The target was N-(5'-phosphoribosyl)anthranilate isomerase from Chloroflexota, or possibly one domain of it: MGDGCPALIGVFVNAVVSDISRVMDVVGLDYAQLSGDESDSVLRELRGIAFKGIRPAALAQAEEDYAYFAPVMPEDTQMPSLLLDASVSGQYGGTGRTAADEVVTWLVEKTPRLLLAGGLTPVNVAERIQTFRPWGVDVASGVEGDQPGIKDAHKVAAFIAAAHGAA

The starting binder was an antibody Fv: VH: QVQLQQSGPELVRPGASVKISCKASGYTRTDYFFNWVKQRPGQGLEWIGWIYDKDGNPKYNEKFKGKATLTVDKSSSTAFMQLSSLTSEDSAVYFCATDSYRVPAYWGQGTTVTVSS VL: DIVMTQAAFSNPVTLGTSASISCRSSKSGNRRRRDRRRYWYLQRPGQSPQLLIYRGSERASGVPDRFSGSGSGTDFALRISRVEAEDVGVYYCGQLLVLNYTFGTGTKLELK

Folding the sequences together gives this model.
């Protein structure tokens, strides 16, 4: 697995920093994704090894979240600066514009290495990458099989292939 | 870019306490992690702990809990370390350093503490 | 707890030749290959430590390219090509745990 070994990222939600530290050290995780209501202080304590996932409901909230977390975003080019979970932003209507697309566009433009998540599937990921050109993409439920939390290997492979083809 | 200036040498008696300082200047922000590192004569480096200047919350190496107390004056960008119940084992040079690249990168000149009876 | 072990002295080196300084971490056992928590310092006589290498292999600002870091698992090394007189001093490895810093025991580089 020489240079092709992928980074291992642990996902944490409102965990105590000492527990995050212990789990990362024992398991050998490379980075921590903070997906709860963590303050910038938590990111400062975990500086250089943690990045924040945000879930803004609209552009105004995205601007506030960005301003709040920008000072503590990682500088390491091998990790995301922020993760955007776009699934919470307003619903795609039949109007031709969406709040979600506006949020994604704004954050990709502002953020050095934005990881785009939320609602991605093997079917839609190529279009999302081509439209927004994020630094990277993340998927969870969009590649699950019949049981929540269990990934389907064929869907995972299709997602990866579609993402690579669009890049 | 950042410059760290530490307080001068200290000669103290066993059982006493001493407080040494580290002032950051020269650039950008009060958003520093001040690390403290001990080096006994002819010995290696030991990390004591760090303190974040914006919230005053320290993190200690377990070996130094009860020996070292880290504080910060946010308005002057100055970190302090108090060493208590001094013994000859506390005679050392004490460095402060701020982070870059997630590690201590910019170092003060060191403060010599000599514990002599 | 991580203990970082180094030999106290390197083999003496001739100016312009290469040196290699080794470091071994104690067995916590769970490190991924590309462990980016490793770093190297040089402390020249009478001076404060100087950061040389961070994130395993990246050089700090102003550090010449003759310094390089490598290694994986519990064993890693600092290589110095074309050793110069200013490289004399004690080299400390280290490994950042999530919340703690550690320093190796130090290796003194001497010229022949």
């Amino acid at each position: 697995m020489g240079d092709g070994c992928p980074a291992l990222i642990g996902v944490f939600v409102n965990a105590v920093v000492s527990d995050i530290s212990r789990v990362m050290d024992v398991v050998g995780l490379d980075y921590a994704q903070l997906s709860g209501d963590e303050s910038d202080s938590v990111l400062r304590e975990l500086r250089g090894i943690a990045f924040k996932g945000i879930r803004p409901a609209a552009l105004a909230q995205a601007e506030e979240d960005y301003a709040y977390f920008a000072p503590v975003m990682p500088e390491d080019t091998q990790m995301p600066s922020l993760l955007l979970d776009a699934s919470v932003s307003g619903q795609y209507g039949g109007t031709g514009r969406t709040a979600a697309d506006e949020v994604v566009t704004w954050l990709v433009e502002k953020t050095p290495r934005l990881l785009l998540a939320g609602g991605l599937t093997p079917v839609n990921v190529a279009e999302r990458i081509q439209t927004f050109r994020p630094w990277g993409v993340d998927v969870a439920s969009g590649v699950e099989g019949d049981q929540p939390g269990i990934k389907d290997a064929h869907k995972v492979a299709a997602f990866i292939a579609a993402a690579h083809g669009a890049a | 870019q950042v410059q760290l200036q530490q307080s001068g040498p200290e000669l103290v008696r066993p059982g006493a306490s001493v407080k040494i300082s580290c002032k950051a200047s020269g650039y950008t922000r009060t958003d520093y992690f001040f690390n403290w590192v001990k080096q006994r004569p002819g010995q290696g480096l030991e990390w004591i702990g760090w303190i974040y200047d914006k919230d005053g919350n320290p993190k200690y190496n377990e070996k130094f809990k009860g020996k070292a107390t880290l504080t910060v004056d946010k308005s002057s960008s100055t970190a302090f370390m108090q060493l208590s119940s001094l013994t000859s084992e506390d005679s050392a040079v004490y460095f402060c350093a701020t982070d870059s690249y997630r590690v201590p990168a910019y170092w003060g000149q060191g403060t010599t503490v000599t514990v002599s009876s | 707890d991580i203990v970082m072990t180094q030999a106290a002295f390197s083999n003496p080196v001739t100016l312009g030749t290469s040196a290699s300084i080794s470091c071994r971490s104690s067995k916590s056992g769970n490190r991924r290959r590309r462990d980016r928590r490793r770093y190297w310092y040089l402390q020249r006589p009478g001076q404060s430590p100087q950061l040389l290498i961070y994130r395993g292999s990246e050089r700090a600002s102003g550090v010449p390219d003759r310094f390089s870091g490598s290694g994986s698992g519990t064993d890693f090394a600092l290589r110095i090509s074309r050793v110069e007189a200013e490289d004399v001093g004690v080299y400390y490895c280290g490994q950042l745990l999530v919340l703690n810093y550690t320093f190796g025991t130090g290796t003194k580089l001497e010229l022949k």

Binder residues are marked HC (heavy chain) or LC (light chain) and numbered sequentially along each chain. All structures were computed, and every outcome was a prediction drawn from a modelled interface, not a measurement.

The site consisted mostly of helices and loops. Target Arg44 and Arg47 formed a basic patch, met by acidic and aromatic side chains, chiefly from the HC. Target Asp25 and Asp76 paired with LC arginines, while the third LC binding loop rested against target Val17, Ser21, Met24, Asp25 and Ile49. Each round was compared with the reference, the best design up to that point.

## Round 1: HC 99 and 102, LC 97

HC Asp99→Asn, HC Arg102→Thr and LC Leu97→Tyr were made together. The aspartate had formed a salt bridge with target Arg47, the arginine had lain against target Arg47 and Ile49, and the leucine had touched target Asp25. The variant was predicted to come out far behind the reference. It could not be placed reliably on the target, and no single substitution could be blamed.

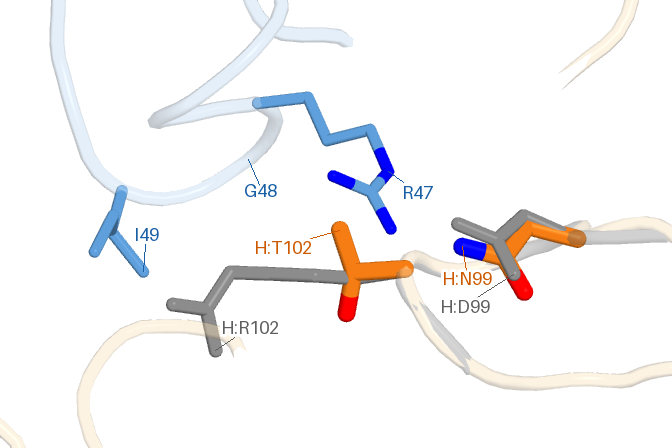
HC Arg102→Thr and Asp99→Asn are overlaid on the reference pose, with old side chains gray, new ones orange, and target Arg47, Gly48 and Ile49 blue. In every panel, a dashed line is a polar contact in that particular model; the text follows the consensus of the predictions, so the two can differ.

## Round 2: HC 99 and 102, LC 55

HC Asp99→Lys and HC Arg102→Glu reversed two charges beside target Arg47, while LC Arg55→Thr replaced a salt-bridge partner of target Asp76. Binding was expected to be much poorer. No dependable pose emerged. Repulsion between the lysine and target Arg47 was one of several possible causes.

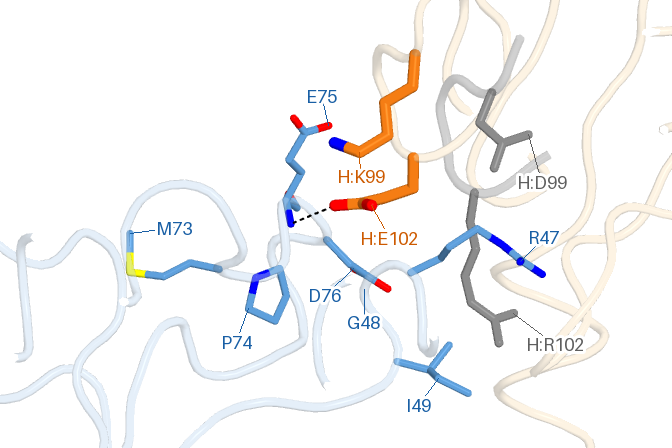
HC Arg102→Glu and Asp99→Lys appear with target Arg47, Ile49 and Asp76.

## Round 3: HC 31 and 52, LC 99

HC Asp31→Glu and HC Tyr52→Phe altered residues that held target Arg44 by a salt bridge and a hydrogen bond, respectively. LC Leu99→Ser shortened a side chain resting on target Val17 and Ser21. For this variant, the interface was modelled to bind far worse. Its contacts were uncertain, so the two conservative changes could not be separated from the loss of nonpolar bulk.

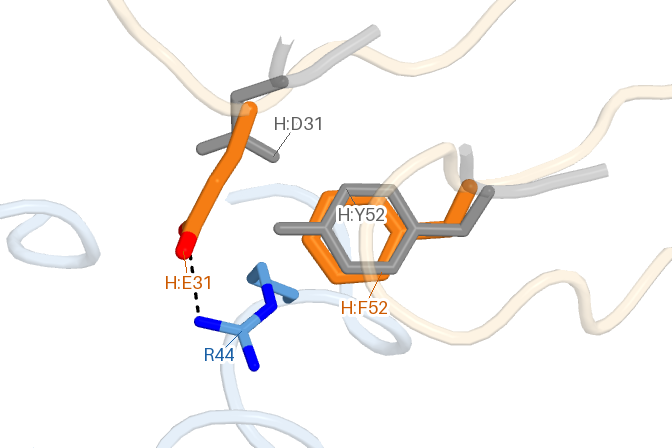
HC Tyr52→Phe and Asp31→Glu are shown with target Arg44.

## Round 4: LC 32

LC Arg32→Asn put a short amide where arginine had leaned on target Leu8. Following this substitution, predicted binding was reduced. The model gave no trustworthy contacts to explain why.

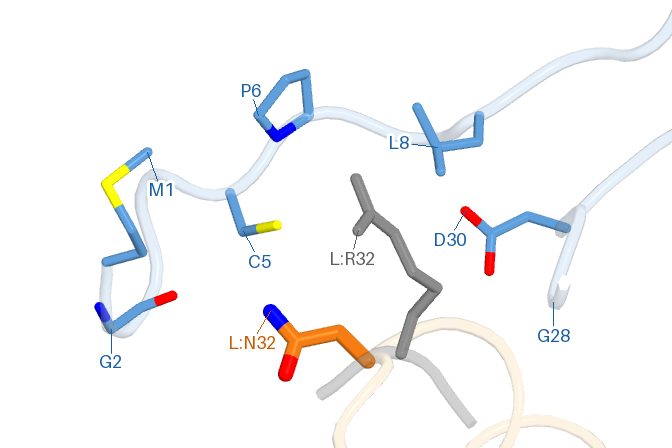
LC Arg32→Asn is overlaid on the reference pose near target Cys5, Leu8 and Asp30.

## Round 5: LC 33

LC Arg33→Gln neutralized a residue that only grazed target Cys5. The variant was predicted to finish about level with the reference and was not kept. The glutamine settled against target Asp30, apparently trading one minor contact for another.

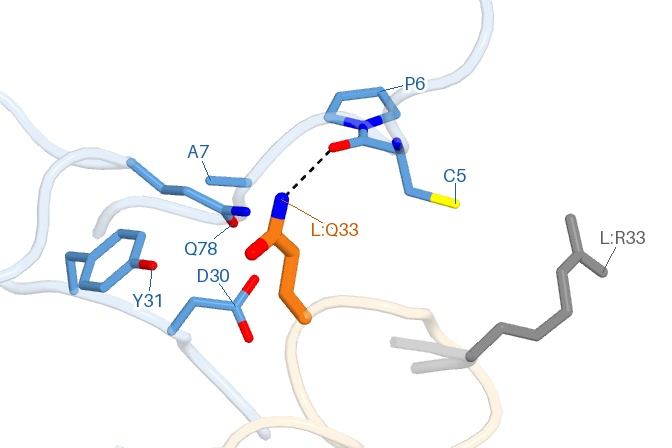
LC Arg33→Gln appears near target Cys5 and Asp30, with the old binder superimposed on the new pose.

## Round 6: HC 99

HC Asp99→Ile exchanged the salt-bridge partner of target Arg47 for a branched hydrocarbon. Binding was expected to be poorer. Although the pose was unresolved, this lone substitution suggested that the position needed a carboxylate, since isoleucine cannot pair with a positive charge.

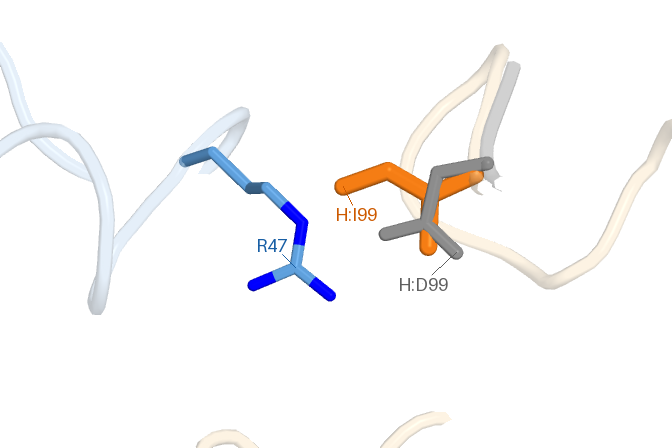
HC Asp99→Ile is overlaid on the reference pose beside target Arg47.

## Round 7: LC 36

LC Arg36→Tyr replaced a residue that formed a salt bridge with target Asp76 and both touched and hydrogen-bonded to target Gln78. The resulting interface was modelled to bind far worse, with no reliable geometry. Tyrosine can donate a hydrogen bond, but probably lacked the charge and flexibility to serve both partners.

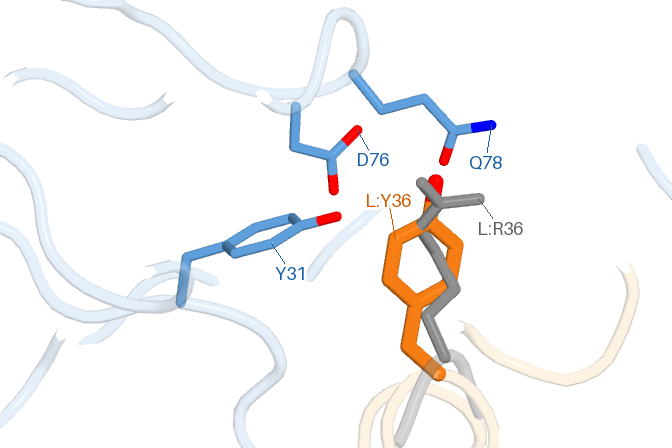
LC Arg36→Tyr is overlaid on the reference pose near target Tyr31, Asp76 and Gln78.

## Round 8: HC 31 and 33, LC 55

HC Asp31→Glu and LC Arg55→Lys kept the charges paired with target Arg44 and Asp76, while HC Phe33→Glu replaced a ring lying against target Arg44 and Arg47. Following these substitutions, computed binding was reduced, and the pose was uncertain. An extra acid may have been a poor exchange for aromatic packing, though either reshaped salt-bridge partner could also have contributed.

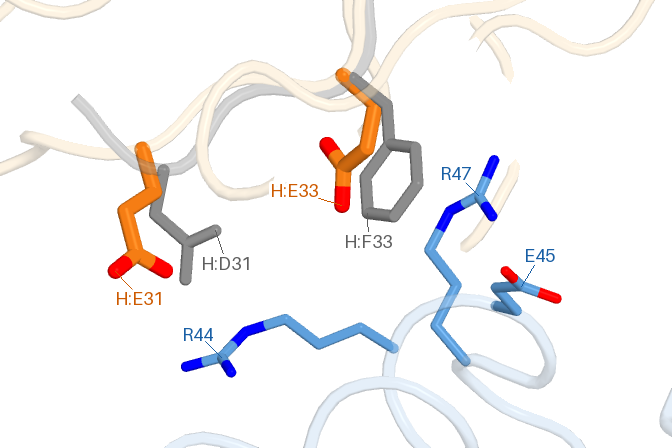
HC Phe33→Glu and Asp31→Glu are overlaid on the reference pose near target Arg44, Glu45 and Arg47.

## Round 9: HC 102, LC 36 and 101

HC Arg102→Gln and LC Tyr101→Lys changed two neighbours of target Arg47, the tyrosine having hydrogen-bonded to it. LC Arg36→Lys altered the partner of target Asp76 and Gln78. The prediction put this variant far behind the reference, without a credible pose. New positive charge near target Arg47 might have hurt, as might losing either arginine.

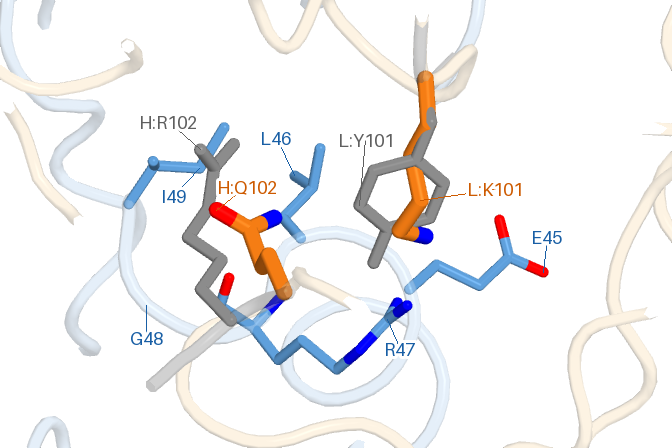
HC Arg102→Gln and LC Tyr101→Lys are overlaid on the reference pose beside target Glu45 through Ile49.

## Round 10: LC 101

LC Tyr101→Glu placed an acid where tyrosine had hydrogen-bonded to target Arg47. Binding was expected to be poorer. No new contacts could be assigned, but glutamate may have lacked the reach and rigidity of the ring, despite its complementary charge.

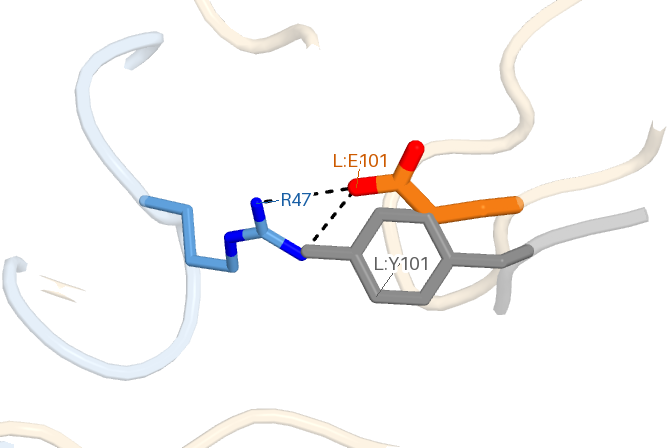
LC Tyr101→Glu is shown with target Arg47.

## Round 11: HC 33 and 99, LC 34

HC Phe33→Tyr added a hydroxyl to the ring against target Arg44 and Arg47, HC Asp99→Gln neutralized the partner of target Arg47, and LC Arg34→Gly removed a side chain brushing target Cys5. This interface was modelled to bind far worse, and its arrangement was unclear. Losing the acid fitted round 6 as an explanation, although crowding by the hydroxyl or a looser loop remained possible.

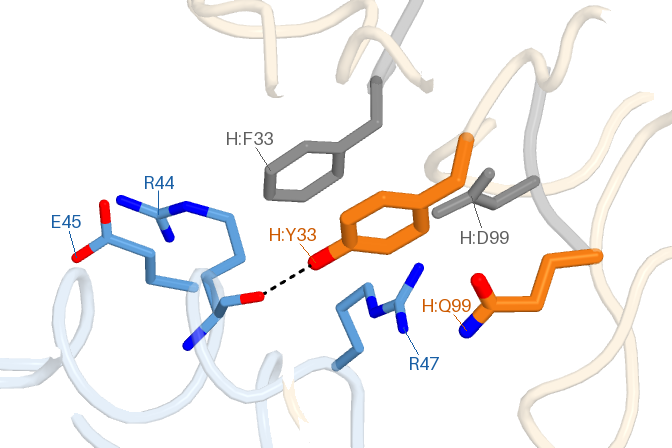
HC Phe33→Tyr and Asp99→Gln appear with target Arg44, Glu45 and Arg47.

## Round 12: LC 32

LC Arg32→Gln again changed the residue touching target Leu8. Following this substitution, predicted binding was essentially unaltered, and the reference stayed. Glutamine made no lasting contact, but LC Arg33 gained a salt bridge with target Asp30, perhaps in compensation. Why asparagine had fared worse remained unexplained.

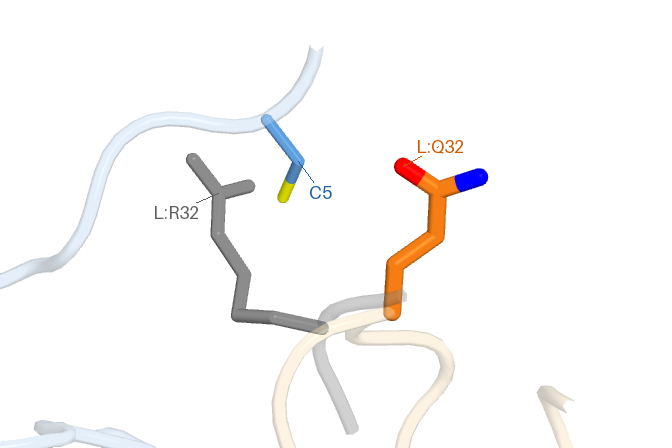
LC Arg32→Gln appears with target Cys5, with the old binder superimposed on the new pose.

## Round 13: HC 102

HC Arg102→Leu put a shorter, nonpolar side chain where arginine had rested on target Arg47 and Ile49. Binding was expected to be much poorer, and no firm placement emerged. Removing a positive charge near target Arg47 might have seemed helpful, but the length or polar tip of the binder's arginine apparently mattered more.

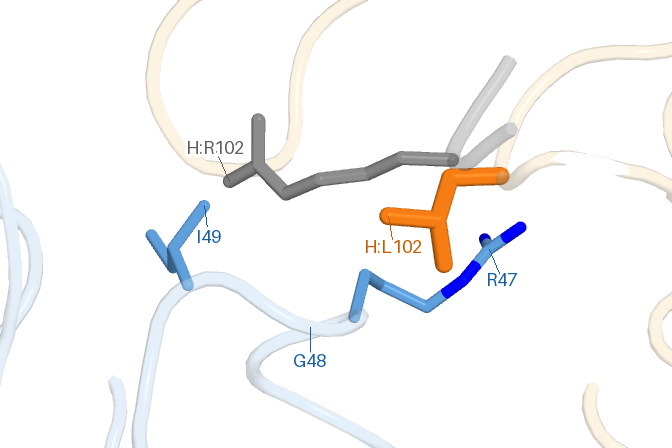
HC Arg102→Leu is shown with target Arg47, Gly48 and Ile49.

## Round 14: HC 52

HC Tyr52→Asn shrank a residue that lay against target Arg44 and hydrogen-bonded to it. This variant was modelled to bind better and became the reference.

Asparagine still touched target Arg44, without the hydrogen bond. HC Asp55 gained a salt bridge to that arginine and HC Asn57 a hydrogen bond to target Glu45, while LC Arg32 left target Leu8. The smaller side chain probably let the surrounding loop engage the target helix more closely.

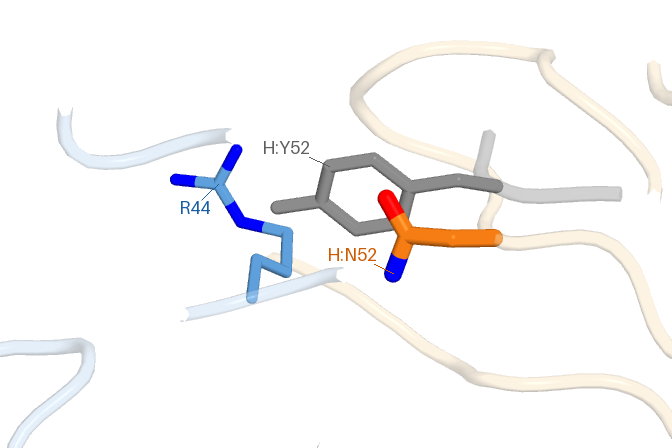
HC Tyr52→Asn is shown with target Arg44.

## Round 15: LC 31, 97 and 101

LC Arg31→Lys, LC Leu97→Gly and LC Tyr101→Lys were added to the new reference. There, the arginine had no persistent contact, the leucine touched target Asp25, and the tyrosine only skimmed target Arg47. The variant was predicted to fall far behind and could not be positioned with confidence. Lost packing or repulsion between LC Lys101 and target Arg47 were plausible causes, neither tested alone.

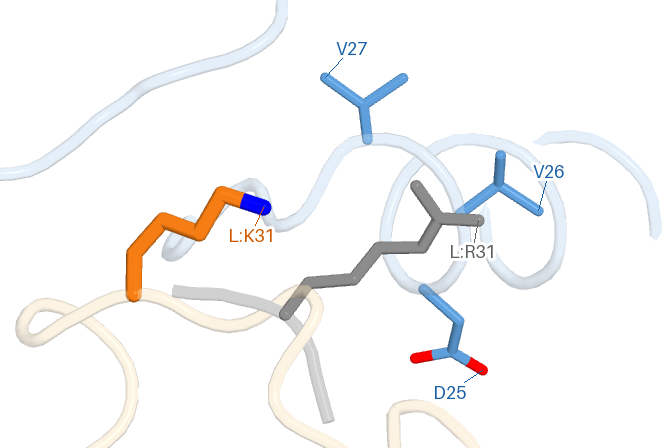
LC Arg31→Lys is overlaid on the reference pose near target Asp25, Val26 and Val27.

## Round 16: HC 99, LC 32 and 33

HC Asp99→Glu lengthened the acid paired with target Arg47, while LC Arg32→Asn and LC Arg33→Tyr replaced residues by then lacking stable contacts. Following these substitutions, predicted binding was enhanced, and all three were kept.

HC Glu99 preserved the salt bridge, LC Tyr33 hydrogen-bonded to target Asp25, and LC Asn32 lightly brushed target Gly28 and Asp30. HC Asn57 lost its bond to target Glu45. The longer acid or the new hydrogen bond may have helped, but neither was isolated. LC Arg32→Asn, unfavorable alone in round 4, was either tolerated in this setting or outweighed.

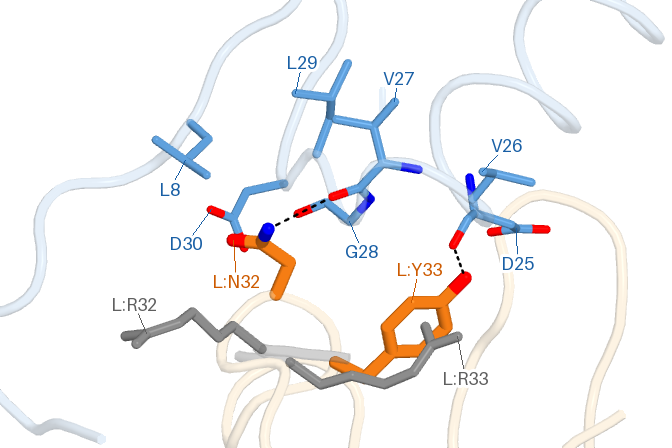
LC Arg33→Tyr and Arg32→Asn appear with target Leu8, Asp25, Gly28 and Asp30.

## The resulting design

The best design carried HC Tyr52→Asn, HC Asp99→Glu, LC Arg32→Asn and LC Arg33→Tyr: VH: QVQLQQSGPELVRPGASVKISCKASGYTRTDYFFNWVKQRPGQGLEWIGWINDKDGNPKYNEKFKGKATLTVDKSSSTAFMQLSSLTSEDSAVYFCATESYRVPAYWGQGTTVTVSS VL: DIVMTQAAFSNPVTLGTSASISCRSSKSGNRNYRDRRRYWYLQRPGQSPQLLIYRGSERASGVPDRFSGSGSGTDFALRISRVEAEDVGVYYCGQLLVLNYTFGTGTKLELK

It was predicted to bind far better than the starting Fv, with moderate confidence in the modelled interface.

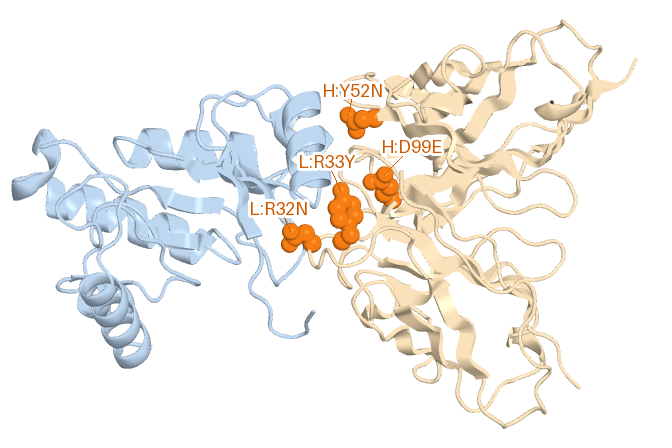
The whole complex is shown with the target pale blue, the binder pale orange and the substituted side chains as orange spheres.

Around target Arg47, the predictions favored an acid at HC 99, arginine at HC 102 and tyrosine at LC 101. At target Arg44, they favored compact asparagine over tyrosine at HC 52, with HC Asp31 and Asp55 supplying salt bridges. HC Phe33 and Trp50 added aromatic packing across this basic patch.

The target's acidic residues were matched mainly by arginines: LC Arg36 and Arg55 at target Asp76, LC Arg37 at target Asp25, and LC Arg34 at target Asp30. Of these, only LC Arg36 was tested alone. Nonpolar LC Leu97, Val98 and Leu99 covered the helical surface from target Val17 to Asp25, though their individual importance was not established. LC 32 and 33 offered the most room for variation.

The predictions argued against aliphatic replacements at HC 99 or 102, tyrosine at LC 36, and glutamate at LC 101. They favored preserving the salt bridges to target Arg47 and Asp76 while adding polar contacts nearby or at the interface's edges.